# Reshaping a minibinder for peptidyl-prolyl cis-trans isomerase C

The target is peptidyl-prolyl cis-trans isomerase C from Pseudomonas alcaligenes.

Target sequence: MPKAMARHILVKTEAEAAALKKRIAAGEAFDVLAKKYSTCPSGKKGGDLGEVRPGQMVRAVDQVIFKKPLREVHGPVKTQFGYHLIQVFYRE

Starting binder: NKLEEFIKIFFKILKERPELSSLLKEIEKFYKENPEDFKEILEGLLKDAKESKEDFVENLSFFMFLRAKQEERPYLKEVAKEILKEALKVIN

Predicted structure:
Amino acid sequence: MPKAMARHILVKTEAEAAALKKRIAAGEAFDVLAKKYSTCPSGKKGGDLGEVRPGQMVRAVDQVIFKKPLREVHGPVKTQFGYHLIQVFYRE
Amino acid sequence: NKLEEFIKIFFKILKERPELSSLLKEIEKFYKENPEDFKEILEGLLKDAKESKEDFVENLSFFMFLRAKQEERPYLKEVAKEILKEALKVIN
């Protein structure tokens, strides 16, 4: 069964997500920004989603986790809950 | 009103599942700390129940996934389907 290890940051607006993405590209730590700004409970753990399997997420997030390049920060990805920045560490 | 009845049903179903006790506590905390956000989410789910059963299950499963422990995750789609069945009674 395929699986991946990923983390994310969830914020309310596209502008917030885009700004955080630029800060990460400039060298700020993803996990520190997740703890400070993410509205998701996973933010307290640096955005860690743990082990993810296909079909557990909404389609937009699932496609990033299972199809996009590893280690890059992807997004902003829109869902019904806001805008996500997503990074995948491992995928089978 | 329909939203208040749905909230009661939502928590009743979760309370009936001791294997989801951590998830229940996290969602109760979210509701206590963010009552209007929680109501908005559940109102969106009632709209989904009218328009797309698949979207209801996907969105509710994702909402719960973000708050669930790893060991709770396998049960979330089935629980979302059970909640959908009861939500349909509320809107009809």
């Amino acid at each position: 069964m395929p699986k991946a290890m990923a983390r994310h940051i969830l914020v309310k607006t596209e502008a917030e997500a885009a700004a955080l993405k630029k800060r990460i590209a400039a060298g700020e730590a993803f996990d520190v920004l997740a703890k400070k700004y993410s509205t998701c409970p996973s933010g307290k753990k640096g955005g860690d989603l743990g082990e993810v399997r296909p079909g557990q997420m909404v389609r937009a997030v699932d496609q990033v986790i299972f199809k996009k390049p590893l280690r890059e920060v992807h997004g902003p990805v829109k869902t019904q809950f806001g805008y996500h920045l997503i990074q995948v560490f491992y995928r089978e | 009103n329909k939203l208040e009845e749905f909230i009661k049903i939502f928590f009743k179903i979760l309370k009936e599942r001791p294997e989801l006790s951590s998830l229940l506590k996290e969602i109760e905390k979210f509701y206590k700390e963010n009552p209007e956000d929680f109501k908005e989410i559940l109102e969106g789910l009632l709209k989904d129940a009218k328009e797309s059963k698949e979207d209801f299950v996907e969105n509710l499963s994702f909402f719960m996934f973000l708050r669930a422990k790893q060991e709770e995750r396998p049960y979330l789609k089935e629980v979302a389907k059970e909640i959908l069945k009861e939500a349909l009674k509320v809107i009809n």

Every structure and every change in binding described here is predicted, not measured.

## Around target F81, M57 and P41

Q: Binder I41, on helix 3, and F63, on helix 4, both rest against target F81. With I41A+F63L, would the binder hold the target more firmly?

A: No, less firmly, the prediction says. L63 still reaches target F81, but A41 has no lasting contact. The smaller side chains probably cover the ring less well. The starting design remains the incumbent, the best so far.

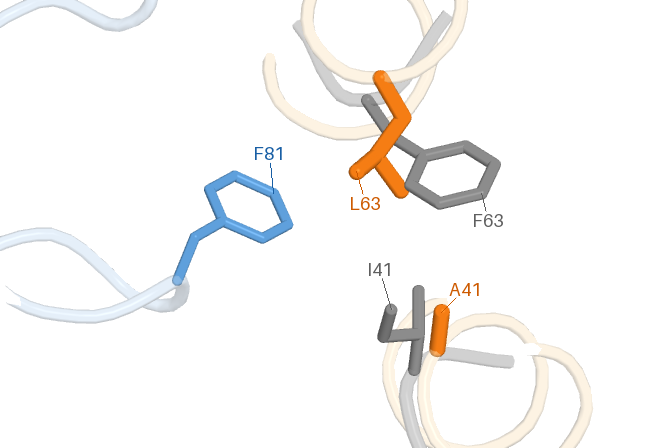
I41A+F63L beside target F81, with old side chains in gray, new ones in orange and target residues in blue. In every panel, a dashed line is a polar contact in that particular model; the text goes by what most predictions agree on, which may be fewer bonds.

Q: Binder F62, on helix 4, nestles among target M57, V58, F81 and H84. Binder Q70, on helix 5, hydrogen-bonds to the backbone of target E51. Does F62N+Q70H favour or disfavour complex formation?

A: Formation is predicted to be strongly disfavoured. No reliable bound structure emerges, so the new contacts are unknown. A small, polar asparagine plausibly suits this largely hydrophobic pocket poorly, though Q70H may share the blame.

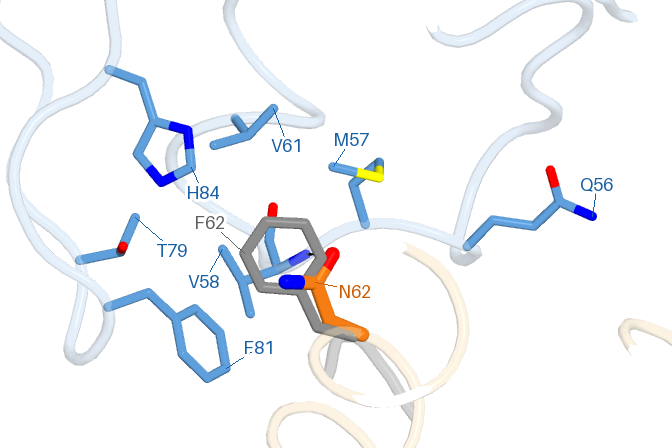
F62N amid target M57, V58, F81 and H84.

Q: On binder helix 4, E58 touches target V58 and hydrogen-bonds to the backbone of target R59, L66 meets target C40, and R67 lies against target P41. How does E58L+L66I+R67L affect the favourability of binding?

A: Computed favourability drops sharply. L58 leans on target R59 without the hydrogen bond, while I67's neighbour-to-be positions keep their partners: I66 meets target C40 and L67 target P41. Despite gains elsewhere, binder F63 loses target F81 and binder Q70 its backbone bond, suggesting a disturbed fit.

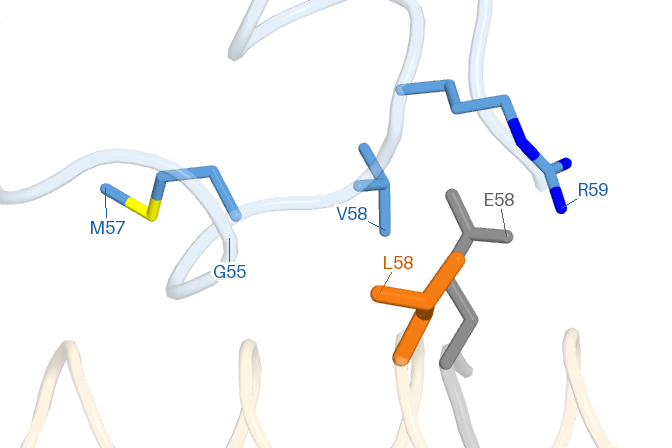
E58L near target V58 and R59.

Q: Binder D37, on helix 3, grazes target K12, and binder R67 rests on target P41. Up, down or flat: where does D37Q+R67E take binding?

A: Down, in the prediction. Q37 has no stable partner, while E67 still meets target P41. A carboxylate may be a poor neighbour for the nonpolar proline ring, but neither mutation is tested alone.

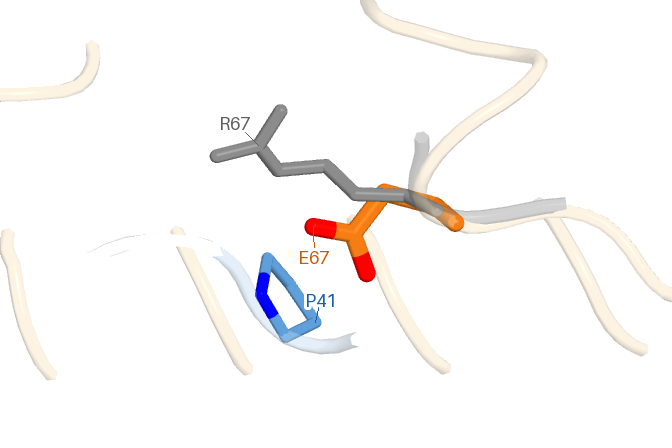
R67E beside target P41.

Q: Binder L66 contacts target C40, and binder K77, on helix 5, hydrogen-bonds to the backbone of target G55. What is the verdict on L66V+K77T?

A: Neutral: predicted binding is about the same, and the incumbent stays. V66 touches target C40 and P41, T77 makes no steady contact, and binder Q70 loses its backbone bond. Either the lost bonds matter little or the valine's packing offsets them.

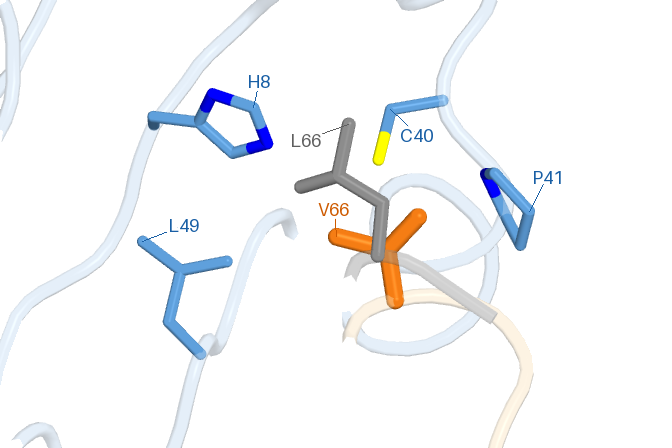
L66V among target H8, C40, P41 and L49.

## Around target E51, V58 and Q80

Q: Binder I41 touches target F81, and binder E58 meets target V58 and R59. On helix 5, binder R73 hydrogen-bonds to the backbone of target L49 and E51. Would I41A+E58D+R73Y help or hurt the interaction?

A: It is predicted to hurt. A41 forms a backbone hydrogen bond to target Q80, but D58 only brushes target V58, and Y73 merely skims target L49, E51 and Q56. Tyrosine probably cannot replace arginine as a donor to several backbone carbonyls at once.

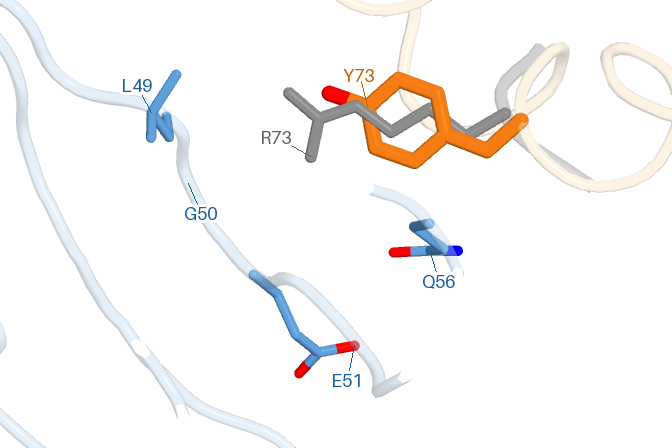
R73Y alongside target L49, G50, E51 and Q56.

Q: Binder F62 fills the pocket by target M57, V58, F81 and H84, while binder R73 bonds to target L49 and E51. Would F62A+R73T give a firmer hold?

A: No, the modelled hold is looser. A62 retains only target M57 and F81, and T73 just grazes target Q56. Binder F65 and L66 pick up target V52 and M57 respectively, apparently too little to replace the ring and the hydrogen bonds.

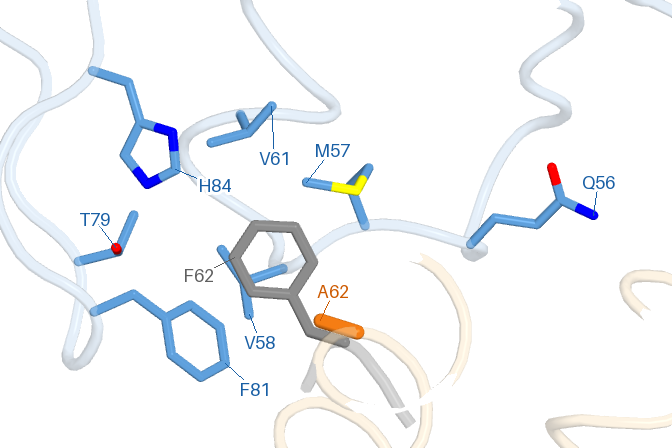
F62A amid target M57, V58, F81 and H84.

Q: Neither binder N34, in a loop, nor binder D48, on helix 3, touches the target consistently. Is complex formation favoured or disfavoured by N34K+D48N?

A: Favoured, by prediction, and both mutations are carried forward in a new incumbent. K34 still lacks a partner, N48 lightly touches target Q80, and binder N59 gains packing against target F81. Removing a charge near target Q80 may help this edge settle, but the contacts explain little.

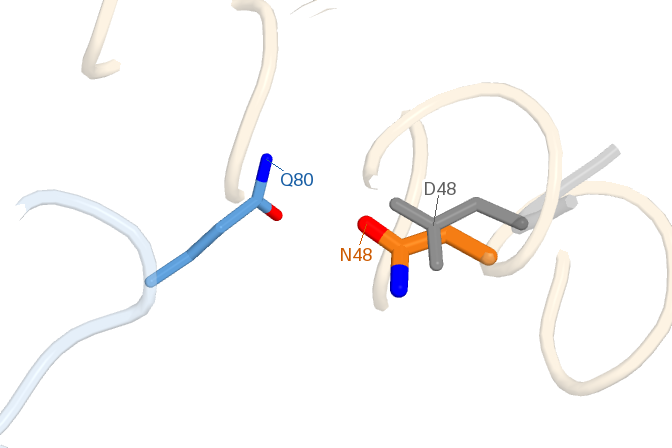
D48N near target Q80.

Q: In the incumbent, I41 lies against target F81 and makes a backbone hydrogen bond to target Q80. Binder K39 (helix 3) and I91 (helix 5) have no regular target contact. How does K39F+I41M+I91V affect the favourability of binding?

A: Predicted favourability goes down. M41 keeps the backbone bond but loses target F81, and F39 and V91 remain unengaged. The lost packing could be responsible, as could effects within the binder's fold.

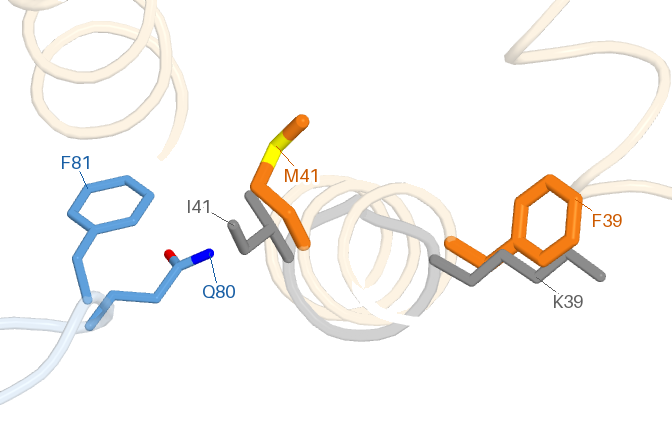
K39F+I41M, shown with target Q80 and F81.

Q: Along binder helix 4, D55 forms a salt bridge with target R59, N59 sits against target Q80 and F81, and L66 touches target C40. Does D55W+N59I+L66N send binding up, send it down or leave it flat?

A: Predicted binding goes far down, and the variant cannot be placed on the target with confidence. Removing a charge, an amide and a hydrophobic side chain together may spoil several complementary contacts.

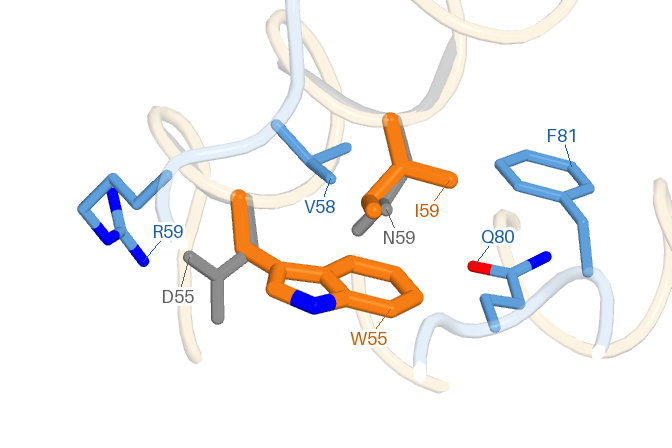
D55W+N59I near target V58, R59, Q80 and F81, with the variant laid onto the earlier design's pose.

## Target K44, K12 and the hydrophobic centre

Q: Binder K29, on helix 2, lies near the like charge of target K44. Binder K69, in a loop, has no settled contact. What is the verdict on K29E+K69S?

A: Neutral. Computed binding is essentially unchanged, so neither mutation is kept. Neither E29 nor S69 engages the target steadily, which suggests that merely removing the repulsion is worth little.

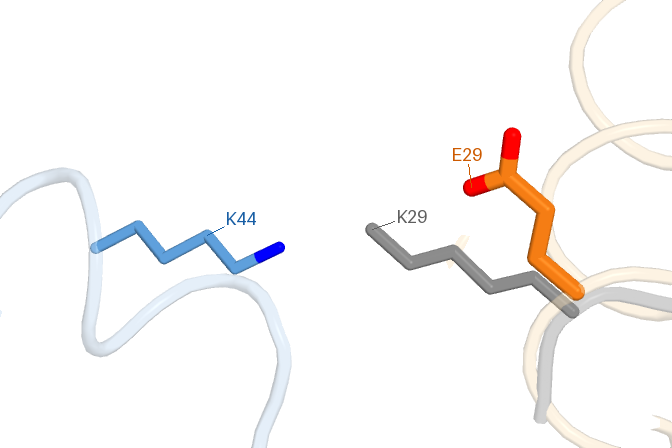
K29E near target K44.

Q: Binder D37 now forms a salt bridge with target K12, and binder F62 contacts target M57, V58, F81 and H84. Would D37Y+F62H help or hurt?

A: Hurt, according to the prediction. Y37 gives up the bridge and only skims target T39 and F81. H62 stays in the pocket, trading target H84 for V61 and hydrogen-bonding to the backbone of target V58. That bond may not repay the lost bridge and the burial of a more polar ring.

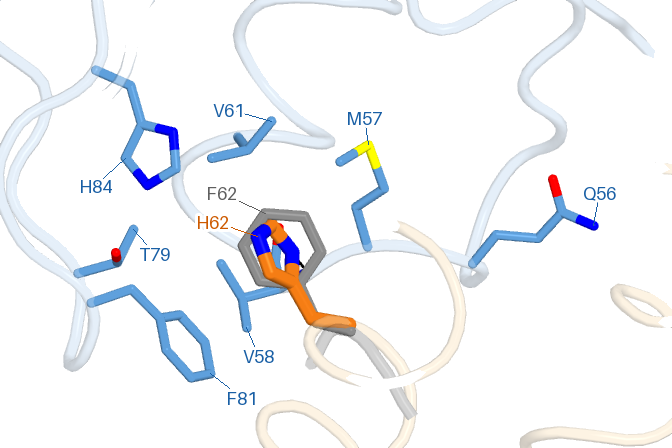
F62H amid target M57, V58, V61, F81 and H84.

Q: Binder I41 meets target Q80 and F81, and binder L66 rests on target C40. Would a binder carrying I41L+L66N hold on more firmly?

A: No, it is expected to hold far less firmly. L41 still touches target F81 and N66 target C40, but the backbone bond to target Q80 disappears, as does the bridge from binder D37 to target K12. Asparagine may pay for shedding water at a site that offers it no hydrogen bond.

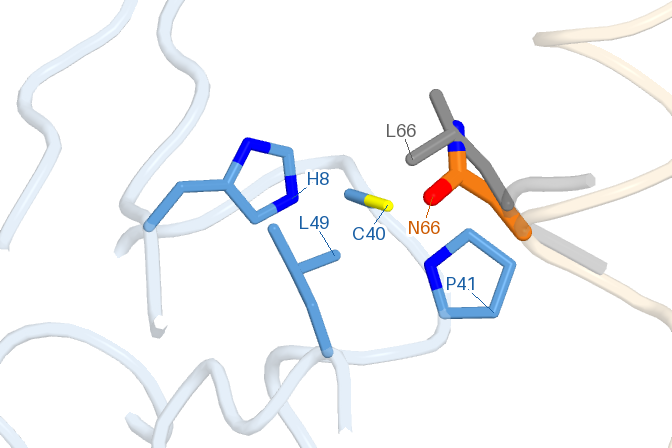
L66N among target H8, C40, P41 and L49.

Q: Binder D37 pairs with target K12, and binder N59 lies against target Q80 and F81. Does D37E+N59I favour or disfavour the complex?

A: The modelled complex is strongly disfavoured. E37 keeps the charge yet loses the salt bridge, so side-chain length may matter. I59 touches the same target residues as before, but lacks an amide to offer target Q80. Either change could account for the drop.

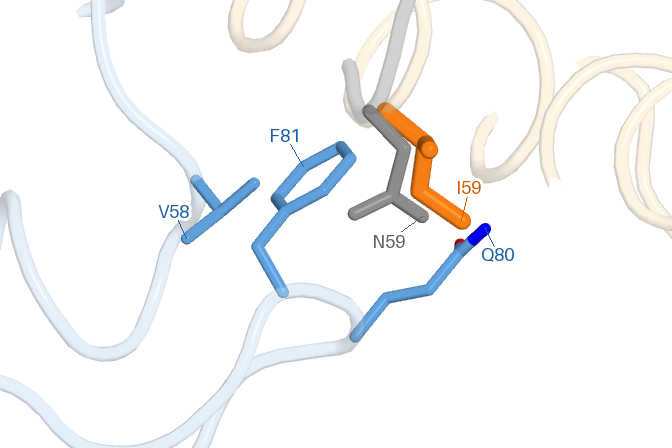
N59I beside target V58, Q80 and F81.

Q: Binder N48 brushes target Q80, binder F63 contacts target F81, and binder R67 lies on target P41. What does N48R+F63Q+R67V do to the favourability of binding?

A: It falls steeply in the prediction, leaving no trustworthy arrangement to inspect. Replacing an aromatic neighbour of target F81 with polar glutamine is a plausible cause, though inseparable from the other mutations.

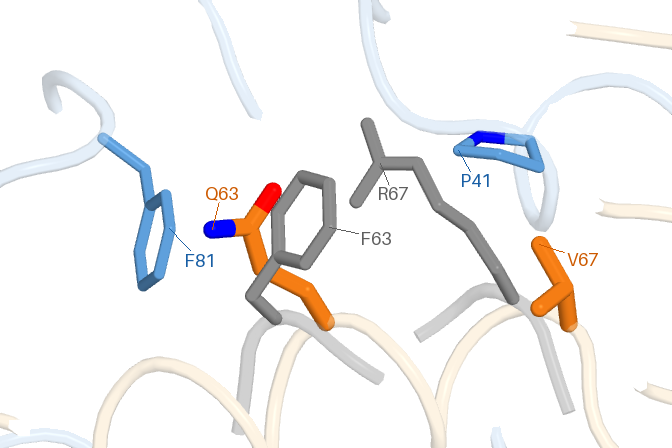
F63Q+R67V with target F81 and P41.

## The target rim, from P41 to R59

Q: Binder N59 touches target Q80 and F81, binder F65 on helix 4 covers target Q56 and M57, and binder Q70 bonds to the backbone of target E51. Is binding up, down or flat with N59S+F65E+Q70L?

A: Far down, as computed, with no dependable bound structure. The variant puts a charge where a ring lay against methionine, and L70 has no side-chain hydrogen-bond donor. Both may contribute, along with the shorter S59.

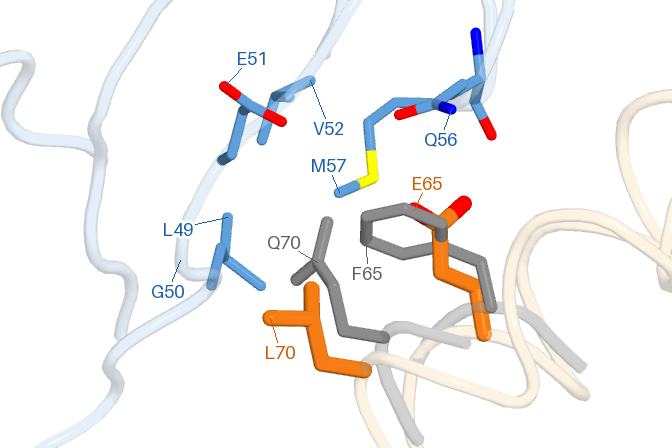
F65E+Q70L near target E51, Q56 and M57.

Q: Binder D55 and E58 both form salt bridges with target R59. E58 also bonds to that residue's backbone and presses against target V58 and R59. What is the verdict on D55E+E58R?

A: Unfavourable, with weaker predicted binding. E55 keeps its bridge and binder E54 adds another. R58 bonds to the backbone of target M57 but brings positive charge close to target R59, and binder Q70 and K77 lose their backbone bonds. Repulsion is a likely contributor.

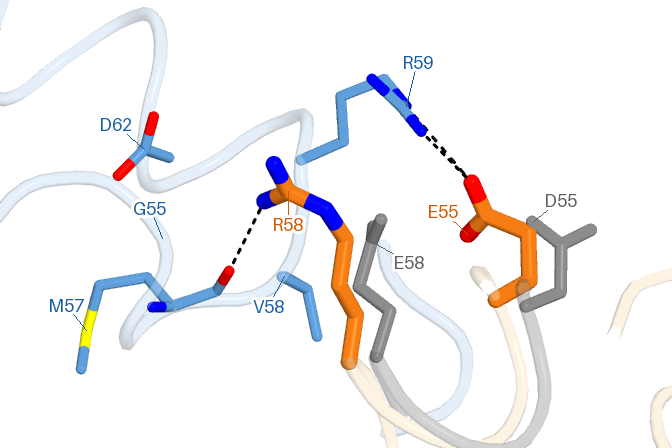
D55E+E58R near target M57, V58 and R59.

Q: Binder L66 sits on target C40, and binder R73 bonds to the backbone of target L49 and E51. Would L66I+R73F help or hurt the interaction?

A: It is predicted to hurt badly, and the binder's placement becomes uncertain. Phenylalanine cannot supply arginine's hydrogen bonds, a loss shared by the other replacements at binder position 73. Isoleucine's shape may also fit poorly at position 66.

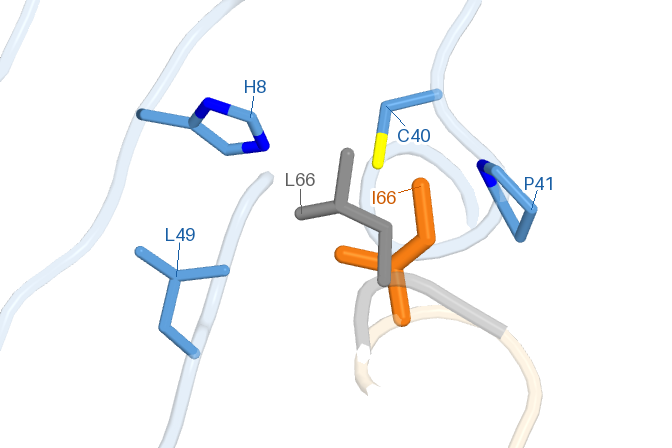
L66I among target H8, C40, P41 and L49.

Q: Binder K29 sits near the positive charge of target K44, binder I41 meets target Q80 and F81, and binder R67 rests on target P41. Would K29E+I41M+R67I make the hold firmer?

A: Yes, the predicted hold is firmer, and this variant becomes the incumbent. E29 forms a salt bridge with target K44, M41 lies against target F81, and I67 against target P41. Binder F30, L45 and F62 gain target P41, F81 and T79 respectively, while binder K77 loses its backbone bond.

Charge pairing and broader hydrophobic cover probably work together. K29E appears earlier in a neutral variant without its bridge, and I41M in a losing one without its packing, so context seems to matter and no single mutation earns the credit.

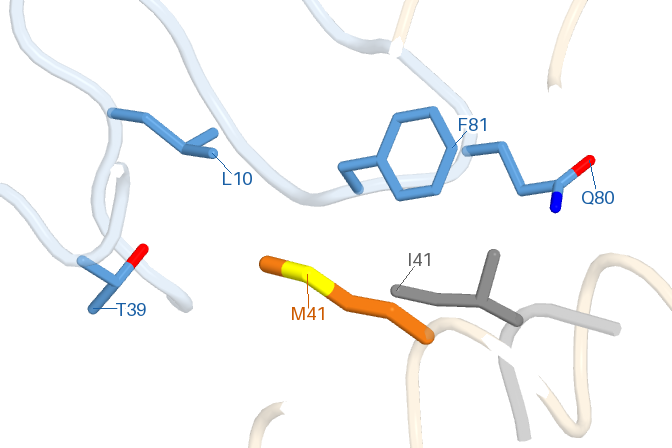
I41M near target L10, T39, Q80 and F81.

## The interface as a whole

The best design overall carries K29E+N34K+I41M+D48N+R67I and is predicted to bind far better than the starting binder, with a confidently modelled interface.

Final binder: NKLEEFIKIFFKILKERPELSSLLKEIEEFYKEKPEDFKEMLEGLLKNAKESKEDFVENLSFFMFLIAKQEERPYLKEVAKEILKEALKVIN

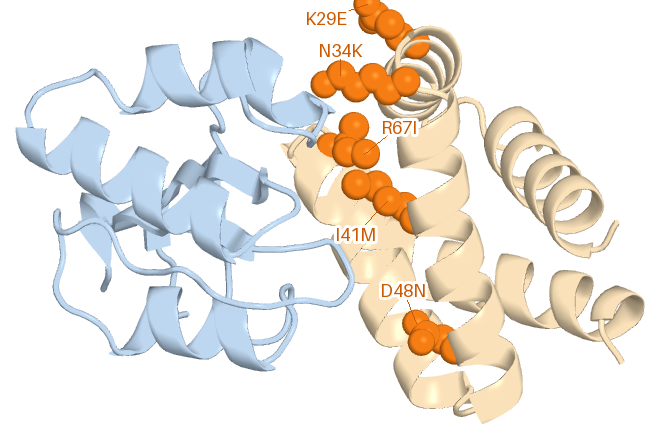
The whole final complex, with the target in pale blue, the binder in pale orange and side chains that differ from the start as orange spheres.

The predictions favour a hydrophobic centre on binder helix 4, although every mutation is tested in company and each preference is an inference. Phenylalanine at binder position 62 fills the pocket of target M57, V58, V61, T79, F81 and H84. Binder F63, M41 and L45 surround target F81, binder F30 and I67 cover target P41, and binder F65 rests on target Q56. Binder position 66, by target H8 and C40, suits leucine and appears to tolerate valine. Hydrophobicity alone is no guarantee, since variants with isoleucine at 66, or leucine or valine at 67, fare much worse.

Around that centre, the predictions favour polar groups with the right reach. Binder R73 hydrogen-bonds to the backbone of target L49 and E51, joined at E51 by binder Q70, and binder N48 and N59 offer amides to target Q80. Acidic residues meet the target's lysines, with binder D37 at target K12 and binder E26 and E29 at target K44. The backbone bond from binder K77 appears dispensable.

On the binder, the predictions argue against shrinking F62 or F63, placing polar side chains at positions 62, 63, 65 or 66, replacing D37, N59 or R73, and bringing positive charge close to target R59.